The target was the halobacterial output domain-containing protein from Natronoarchaeum.

Target sequence: MTGTTHGGHDRQQRIKREWDETTPPSTALVRAVANARGVEPTDLRPLYEVVDAEALDSLVRERDVTMTVEYHDFLATIHGDGRIELVDCEDES

Starting minibinder: PPPSAENYPVRVFYDPEAKRFRVEIYSPDFRLEIEFSDKEREIVFRANGLNIRIVVRGGRVTVELEPAQ

The predicted pose of the binder on its target:
């Protein structure tokens, strides 16, 4: 922590956030995107405009469901094992 | 009625080694992918103004999309 690069903030574009029993997947997704953009969650478009938050939460809780959705110029992958990955939207063939 | 959903291509893939389905739904301003095991289930949710219903039964996947006005 002191003097290490392990906590490097230079790579916040690819911030991974985790959800668990106390942090629903939908909440974790919004937080991860807000952090990546440097804004508060309330500054983002409502997640419901992209995907039903209750459905996201219930589907991912089954642990064998992985969902990827585009939100605020990120492709966000929410894994059933608690991982959330953000990747910049790129146009690759 | 087939034409109202023509802007929402749906692709279904199955990996027989992993025994997982992947459903891809996208349009010019919307991208969604959902990957899951081949267990029988029904997935119903709303995304980007679409009502999405995915049914896994008998090793088959049925995907229905309707605009949610």
């Amino acid at each position: 922590m002191t003097g290490t690069t392990h906590g490097g903030h230079d790579r916040q574009q690819r911030i991974k956030r985790e959800w668990d029993e106390t942090t629903p997947p939908s909440t974790a997704l919004v937080r991860a995107v807000a952090n990546a953009r440097g804004v508060e969650p309330t500054d983002l478009r409502p997640l419901y405009e992209v995907v039903d938050a209750e459905a996201l939460d219930s589907l991912v809780r089954e642990r064998d469901v992985t969902m990827t959705v585009e939100y605020h110029d990120f492709l966000a992958t929410i894994h059933g094992d608690g991982r959330i990955e953000l990747v910049d939207c790129e146009d690759e063939s | 009625p087939p034409p109202s959903a023509e802007n929402y291509p749906v692709r279904v893939f199955y990996d027989p080694e992993a025994k997982r389905f992947r459903v891809e739904i996208y349009s010019p301003d919307f991208r969604l992918e959902i990957e899951f095991s081949d267990k029988e289930r029904e997935i119903v949710f709303r995304a980007n103004g679409l009502n999405i219903r995915i049914v896994v039964r008998g090793g088959r996947v049925t995907v229905e999309l309707e605009p949610a006005q």

No experiment stands behind the structures or binding outcomes described here; all are predictions.

## Variant 1

Relative to the starting design, the first template, P2I, N7G, E35D and N48G seemed to leave predicted complex formation unaffected. Binder positions 35 and 48 kept their backbone hydrogen bonds to target Thr66 and Val50, bonds that need no particular side chain. Loop positions 2 and 7 made no lasting contact. The template stayed.

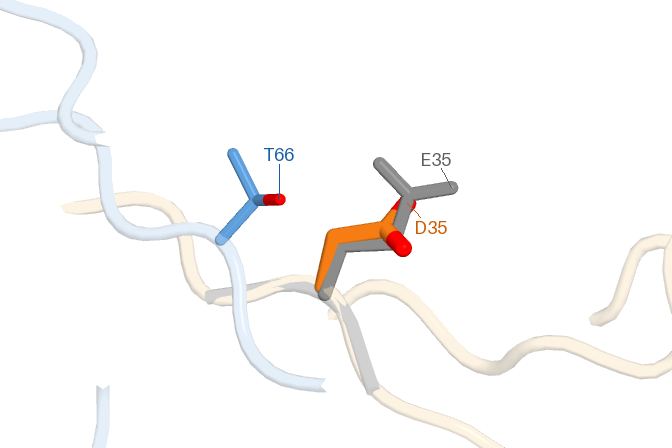
E35D beside target Thr66, with the old side chain gray, the new one orange and the target blue. Throughout, dashed lines are the polar contacts of just the one model drawn; the description keeps to bonds found in a majority of the models.

## Variant 2

With R20L, R31M, V44I and F45K, the design was predicted to rank far below the template as a binder. It could not be placed reliably on the target. In the template, Phe45 had rested against target Val51, Ala55 and Leu59, while Arg20 and Arg31 engaged target Asp64 and Glu70. Lysine probably suited that nonpolar patch poorly, though losing the arginines may also have mattered.

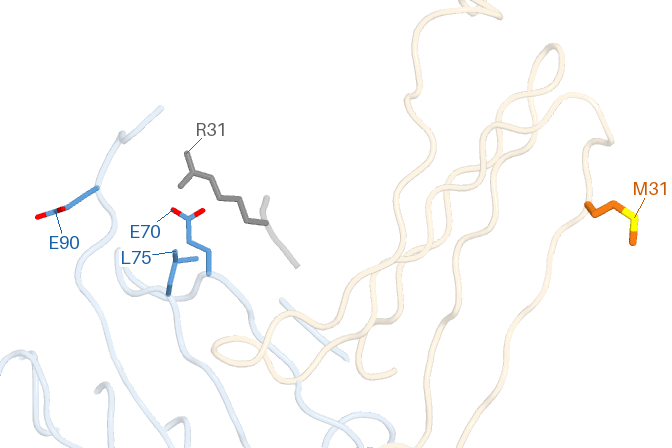
R31M overlaid on the template's pose, near target Glu70, Leu75 and Glu90.

## Variant 3

According to the structural model, Y26R, E33R, E35D and K39R increased binding. Binder Lys39 had formed a salt bridge with target Asp64, and Arg39 reached Glu62 as well. Binder positions 33 and 35 kept their backbone bonds to target Thr68 and Thr66, while position 26 made no steady contact. Added positive charge may have suited this acidic target, but no substitution was isolated. All four entered the template.

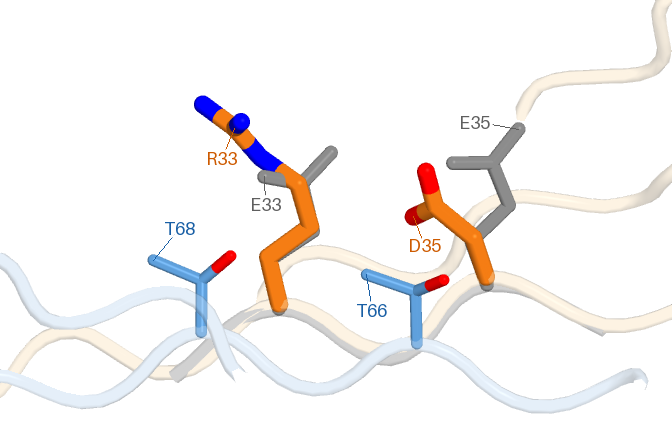
E33R and E35D opposite target Thr66 and Thr68.

## Variant 4

Relative to the new template, N7G and F45A were predicted to disfavor complex formation. Binder Phe45 had packed against target Leu59 and Met67, whereas alanine only grazed Ala55 and Leu59. Binder Ile34 also lost its contact with target Val65. Since position 7 lay outside the interface, the missing aromatic ring was the likelier cause.

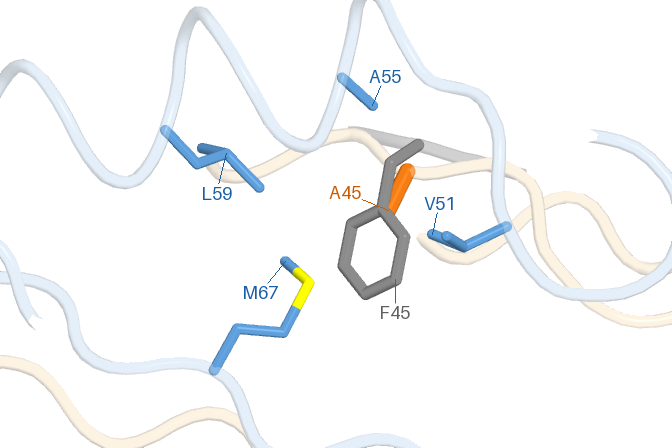
F45A among target Val51, Ala55, Leu59 and Met67.

## Variant 5

With D35E and V56I, the design was expected to rank alongside the template, and neither was kept. Binder position 35 bonded to target Thr66 through its backbone with either acid, so side-chain length apparently mattered little. Position 56 had no stable contact.

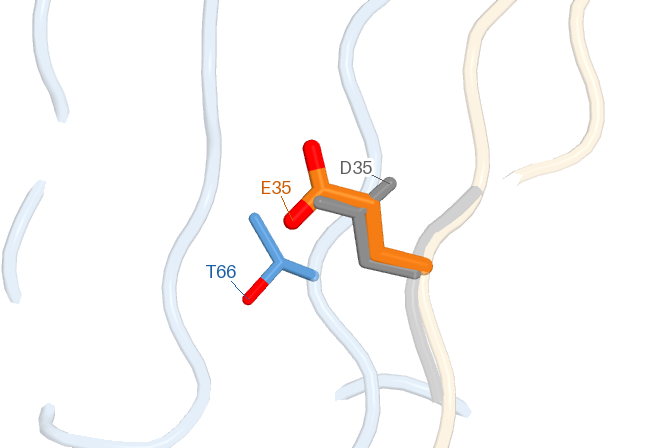
D35E next to target Thr66.

## Variant 6

According to the model, S4Y and I34L left binding about the same, so the template stood. Binder Leu34 leaned on target Met67 where Ile34 had met Val65, plausibly an even trade of hydrophobic contacts. Binder Arg20 gained a salt bridge to target Asp64 without evident benefit, and position 4 remained uninvolved.

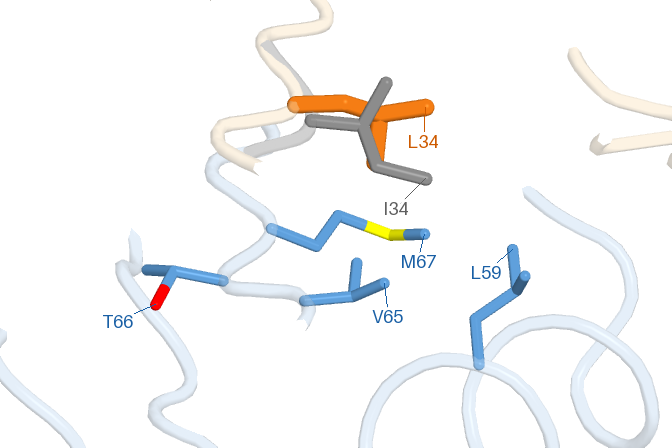
I34L with target Leu59, Val65, Thr66 and Met67.

## Variant 7

Relative to the template, R20M and I34Y were predicted to strongly disfavor complex formation. Binder Met20 could not replace arginine's hydrogen bond to the backbone of target Asp64, and binder Ser37 and Arg41 also lost contacts with that residue. Binder Tyr34 packed against target Leu59 and Met67 and bonded to the Leu59 backbone. Its bulk may have disturbed the neighboring fit despite these new contacts.

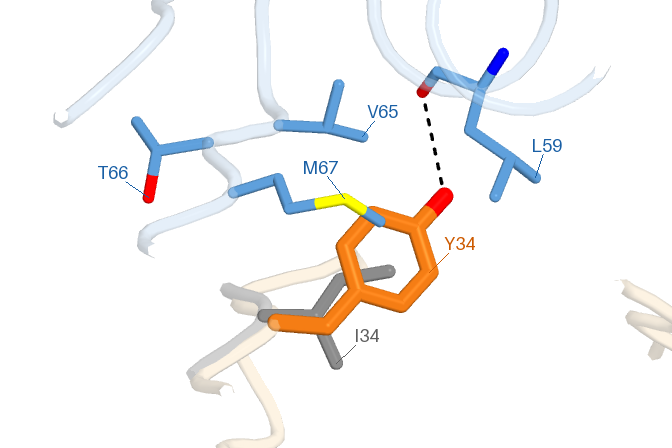
I34Y with target Leu59, Val65, Thr66 and Met67.

## Variant 8

With R20Q, F30E, L32Q and I34H, the design ranked far below the template in predicted binding. No dependable pose emerged. Binder Leu32 and Ile34 had covered target Val69 and Val65, and Phe30 had brushed target Val50 and Glu70. Alternate residues of a strand point the same way, so these substitutions probably turned one hydrophobic face polar, besides removing binder Arg20.

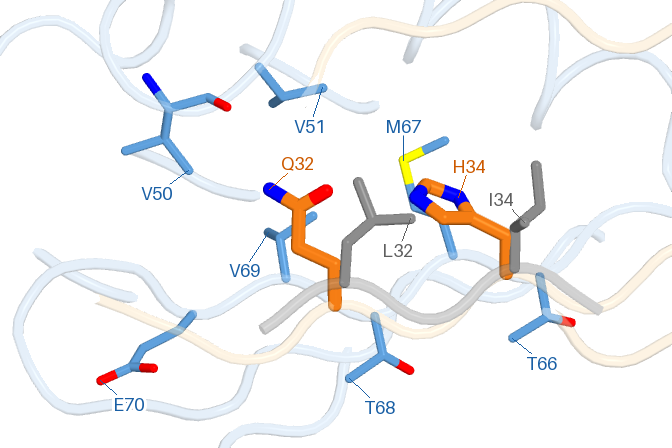
I34H and L32Q overlaid on the template's pose, near target Val50, Val51 and Thr66 through Glu70.

## Variant 9

According to the model, R33G, I34T, D35L and V44D greatly decreased binding. The backbone bonds to target Thr68 and Thr66 survived, but binder Thr34 only skimmed target Thr66 and Met67, where isoleucine had packed against Val65. Binder position 44 still grazed target Ala55. Lost packing may have combined with a less stable sheet, since glycine and aspartate are poor strand formers.

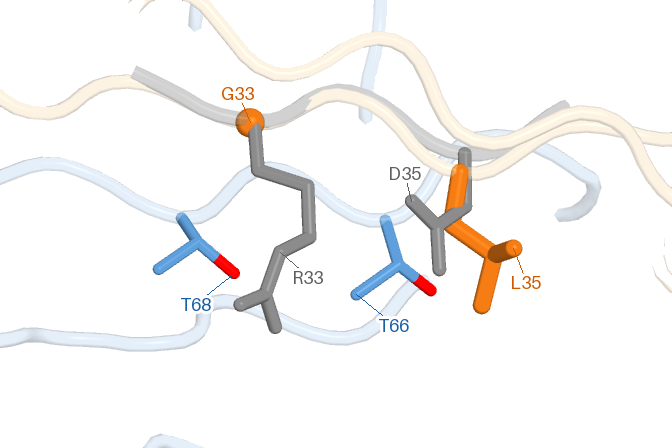
D35L and R33G opposite target Thr66 and Thr68.

## Variant 10

Relative to the template, R31K, I34T, R39T and I43L seemed to sharply disfavor the modelled complex. Binder Lys31 kept the backbone bond to target Glu70 but lost the salt bridge, and Thr39 gave up the bridges to target Glu62 and Asp64. Binder Thr34 met target Met67, while Leu43 touched target Arg63 and Val65 as well as Leu59. That extra packing apparently could not offset weaker charge pairing and a more polar position 34.

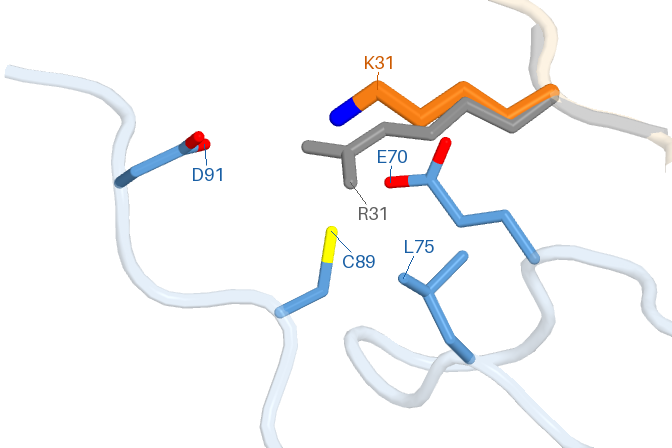
R31K near target Glu70, Leu75, Cys89 and Asp91.

## Variant 11

With I34L and E64T, the design was predicted to rank alongside the template, which was retained. Binder Leu34 again exchanged target Val65 for Met67, and binder position 64 made no lasting contact. Position 34 appeared to accept either aliphatic isomer.

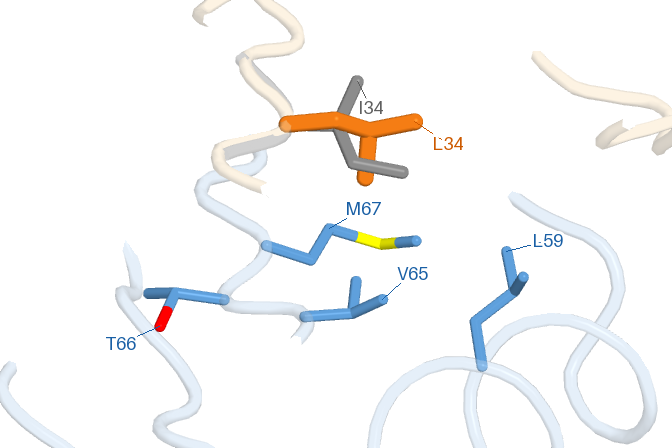
I34L beside target Leu59, Val65, Thr66 and Met67.

## Variant 12

According to the model, R33A and F45S decreased binding. Binder Ala33 preserved the backbone bond to target Thr68. Binder Ser45, however, made only glancing contact with target Val51, Ala55 and Met67. As with alanine, a small residue at 45 probably left the hydrophobic patch underfilled, although losing the charge at 33 could have contributed.

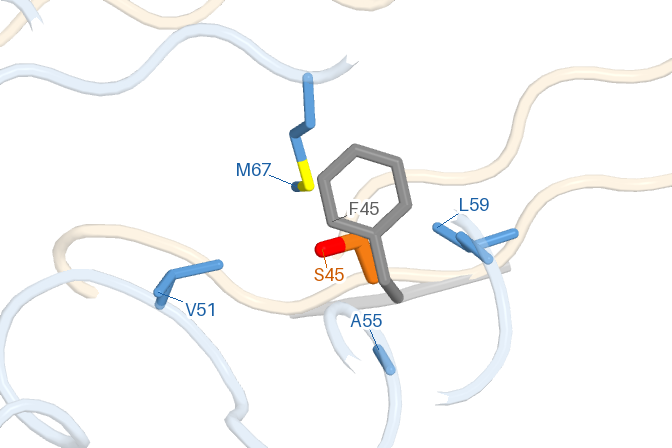
F45S among target Val51, Ala55, Leu59 and Met67.

## Variant 13

Relative to the template, L32E and I43A were predicted to heavily disfavor complex formation. The binder's placement became uncertain, leaving only the old contacts to reason from. Its Leu32 had sat against target Val69, and its Ile43 against target Leu59. Burying a carboxylate is costly and alanine covers little surface, so both substitutions plausibly weakened the hydrophobic center.

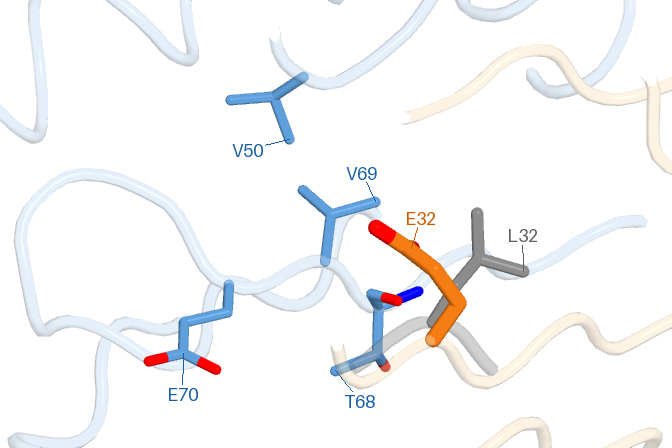
L32E overlaid on the template's pose, near target Val50, Thr68, Val69 and Glu70.

## Variant 14

With R31A, L32F, S37A and I43L, the design was expected to rank far below the template. Binder Ala31 lost arginine's salt bridge and backbone bond to target Glu70, along with its packing against Leu75. Binder Phe32 met target Met67 and Val69, while Ala37 and Leu43 still contacted target Asp64 and Leu59. Position 31 showed the clearest loss, though the larger ring at 32 may have shared responsibility.

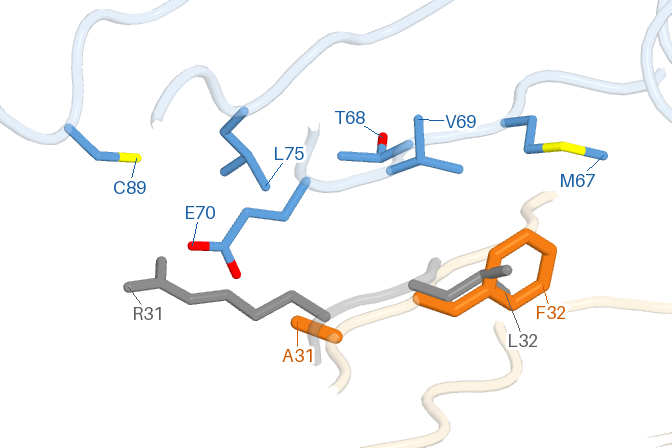
R31A and L32F near target Met67 through Glu70, Leu75 and Cys89.

## Variant 15

According to the model, R31Y and A47I decreased binding. Binder Tyr31 still lay against target Leu75 but lost both bonds to Glu70, suggesting that packing alone could not replace arginine. Binder Ala47 had fitted against target Val51, whereas the larger isoleucine only brushed Val50, Val51 and Val69, perhaps for lack of room to settle.

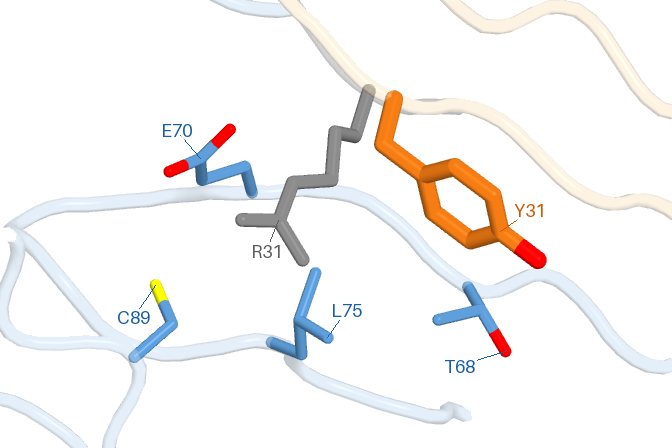
R31Y near target Thr68, Glu70, Leu75 and Cys89.

## Variant 16

Relative to the template, D29G and R41Q were predicted to favor complex formation. Binder Gln41 traded arginine's salt bridges with target Glu62 and Asp64 for a hydrogen bond to Arg63. Binder Glu42 gained a backbone bond to target Arg63, and binder Arg20 a salt bridge to Asp64. Glutamine may have eased repulsion from target Arg63, while Gly29 removed a negative charge near target Glu70. Their effects were not separated, and both entered the template.

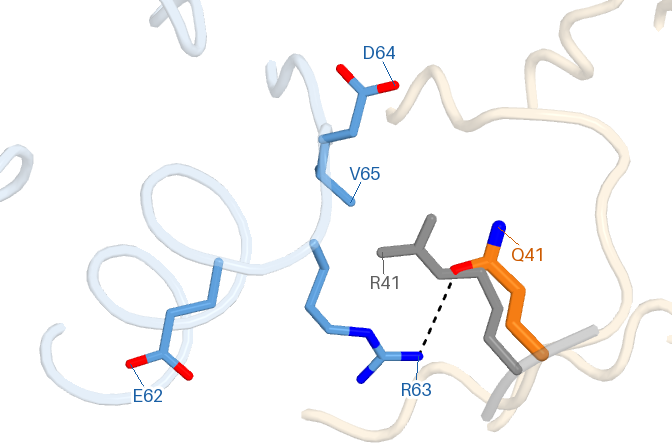
R41Q beside target Glu62, Arg63, Asp64 and Val65.

## Variant 17

With R20S and R46Y, the design ranked below the updated template in predicted binding. Binder Ser20 lost both the hydrogen bond and the salt bridge to target Asp64. Binder Tyr46 kept its backbone bond to target Asp52 and added packing there, making the loss at position 20 the more plausible cause.

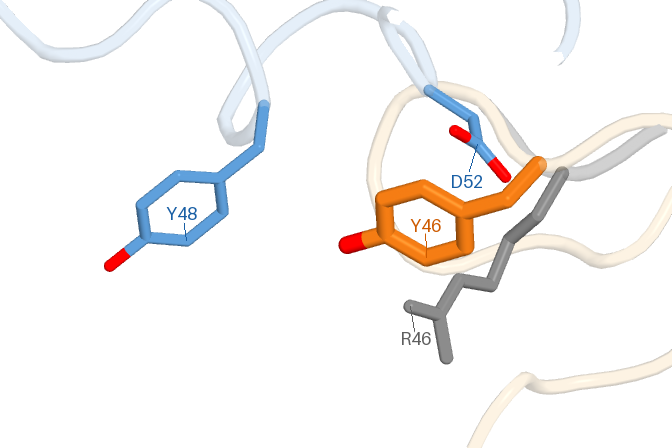
R46Y near target Tyr48 and Asp52.

## Variant 18

According to the model, I34L and I43L left binding essentially unaffected, and neither was adopted. Binder Leu34 reached target Met67 as well as Val65, and binder Leu43 added target Arg63 and Val65 to Leu59. Meanwhile, binder Gln41 lost its bond to target Arg63, and Phe45 its packing against target Met67. The gains and losses may have cancelled.

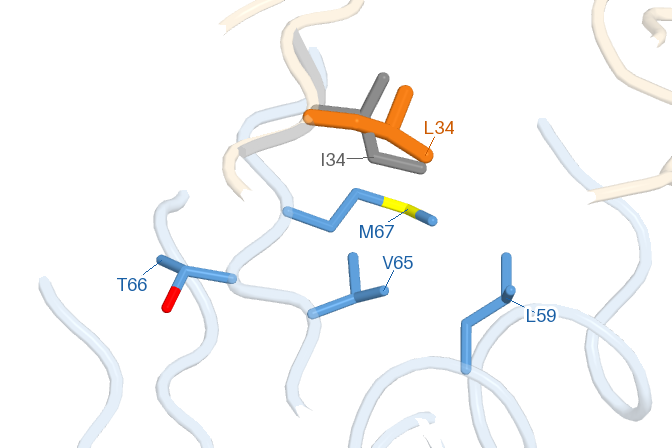
I34L among target Leu59, Val65, Thr66 and Met67.

## What the predictions favored

The best design was variant 16, carrying Y26R, D29G, E33R, E35D, K39R and R41Q. It was predicted to bind better than the start, with a confidently modelled interface.

Final sequence: PPPSAENYPVRVFYDPEAKRFRVEIRSPGFRLRIDFSDREQEIVFRANGLNIRIVVRGGRVTVELEPAQ

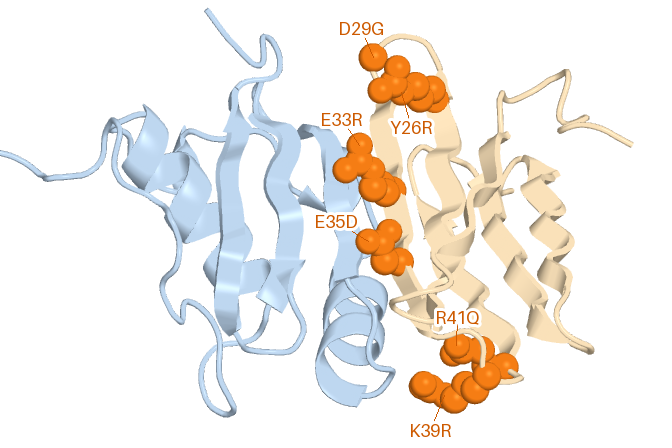
The final complex, with the target pale blue, the binder pale orange and side chains that differ from the start as orange spheres.

The predictions favored a binder that paired backbone with backbone, through positions 31, 33 and 35 with target Glu70, Thr68 and Thr66, and through 46 and 48 with target Asp52 and Val50. Between these lay hydrophobic binder side chains: Leu32, isoleucine or leucine at 34 and 43, the large Phe45 and the small Ala47. Binder Arg20 and Arg31 suited target Asp64 and Glu70, while neutral Gln41 suited the neighborhood of target Arg63.

Because substitutions always came in groups, these preferences remained inferences. The predictions argued against replacing Arg20 or Arg31, shrinking or charging position 45, making 32 or 34 polar, and enlarging 34 or 47.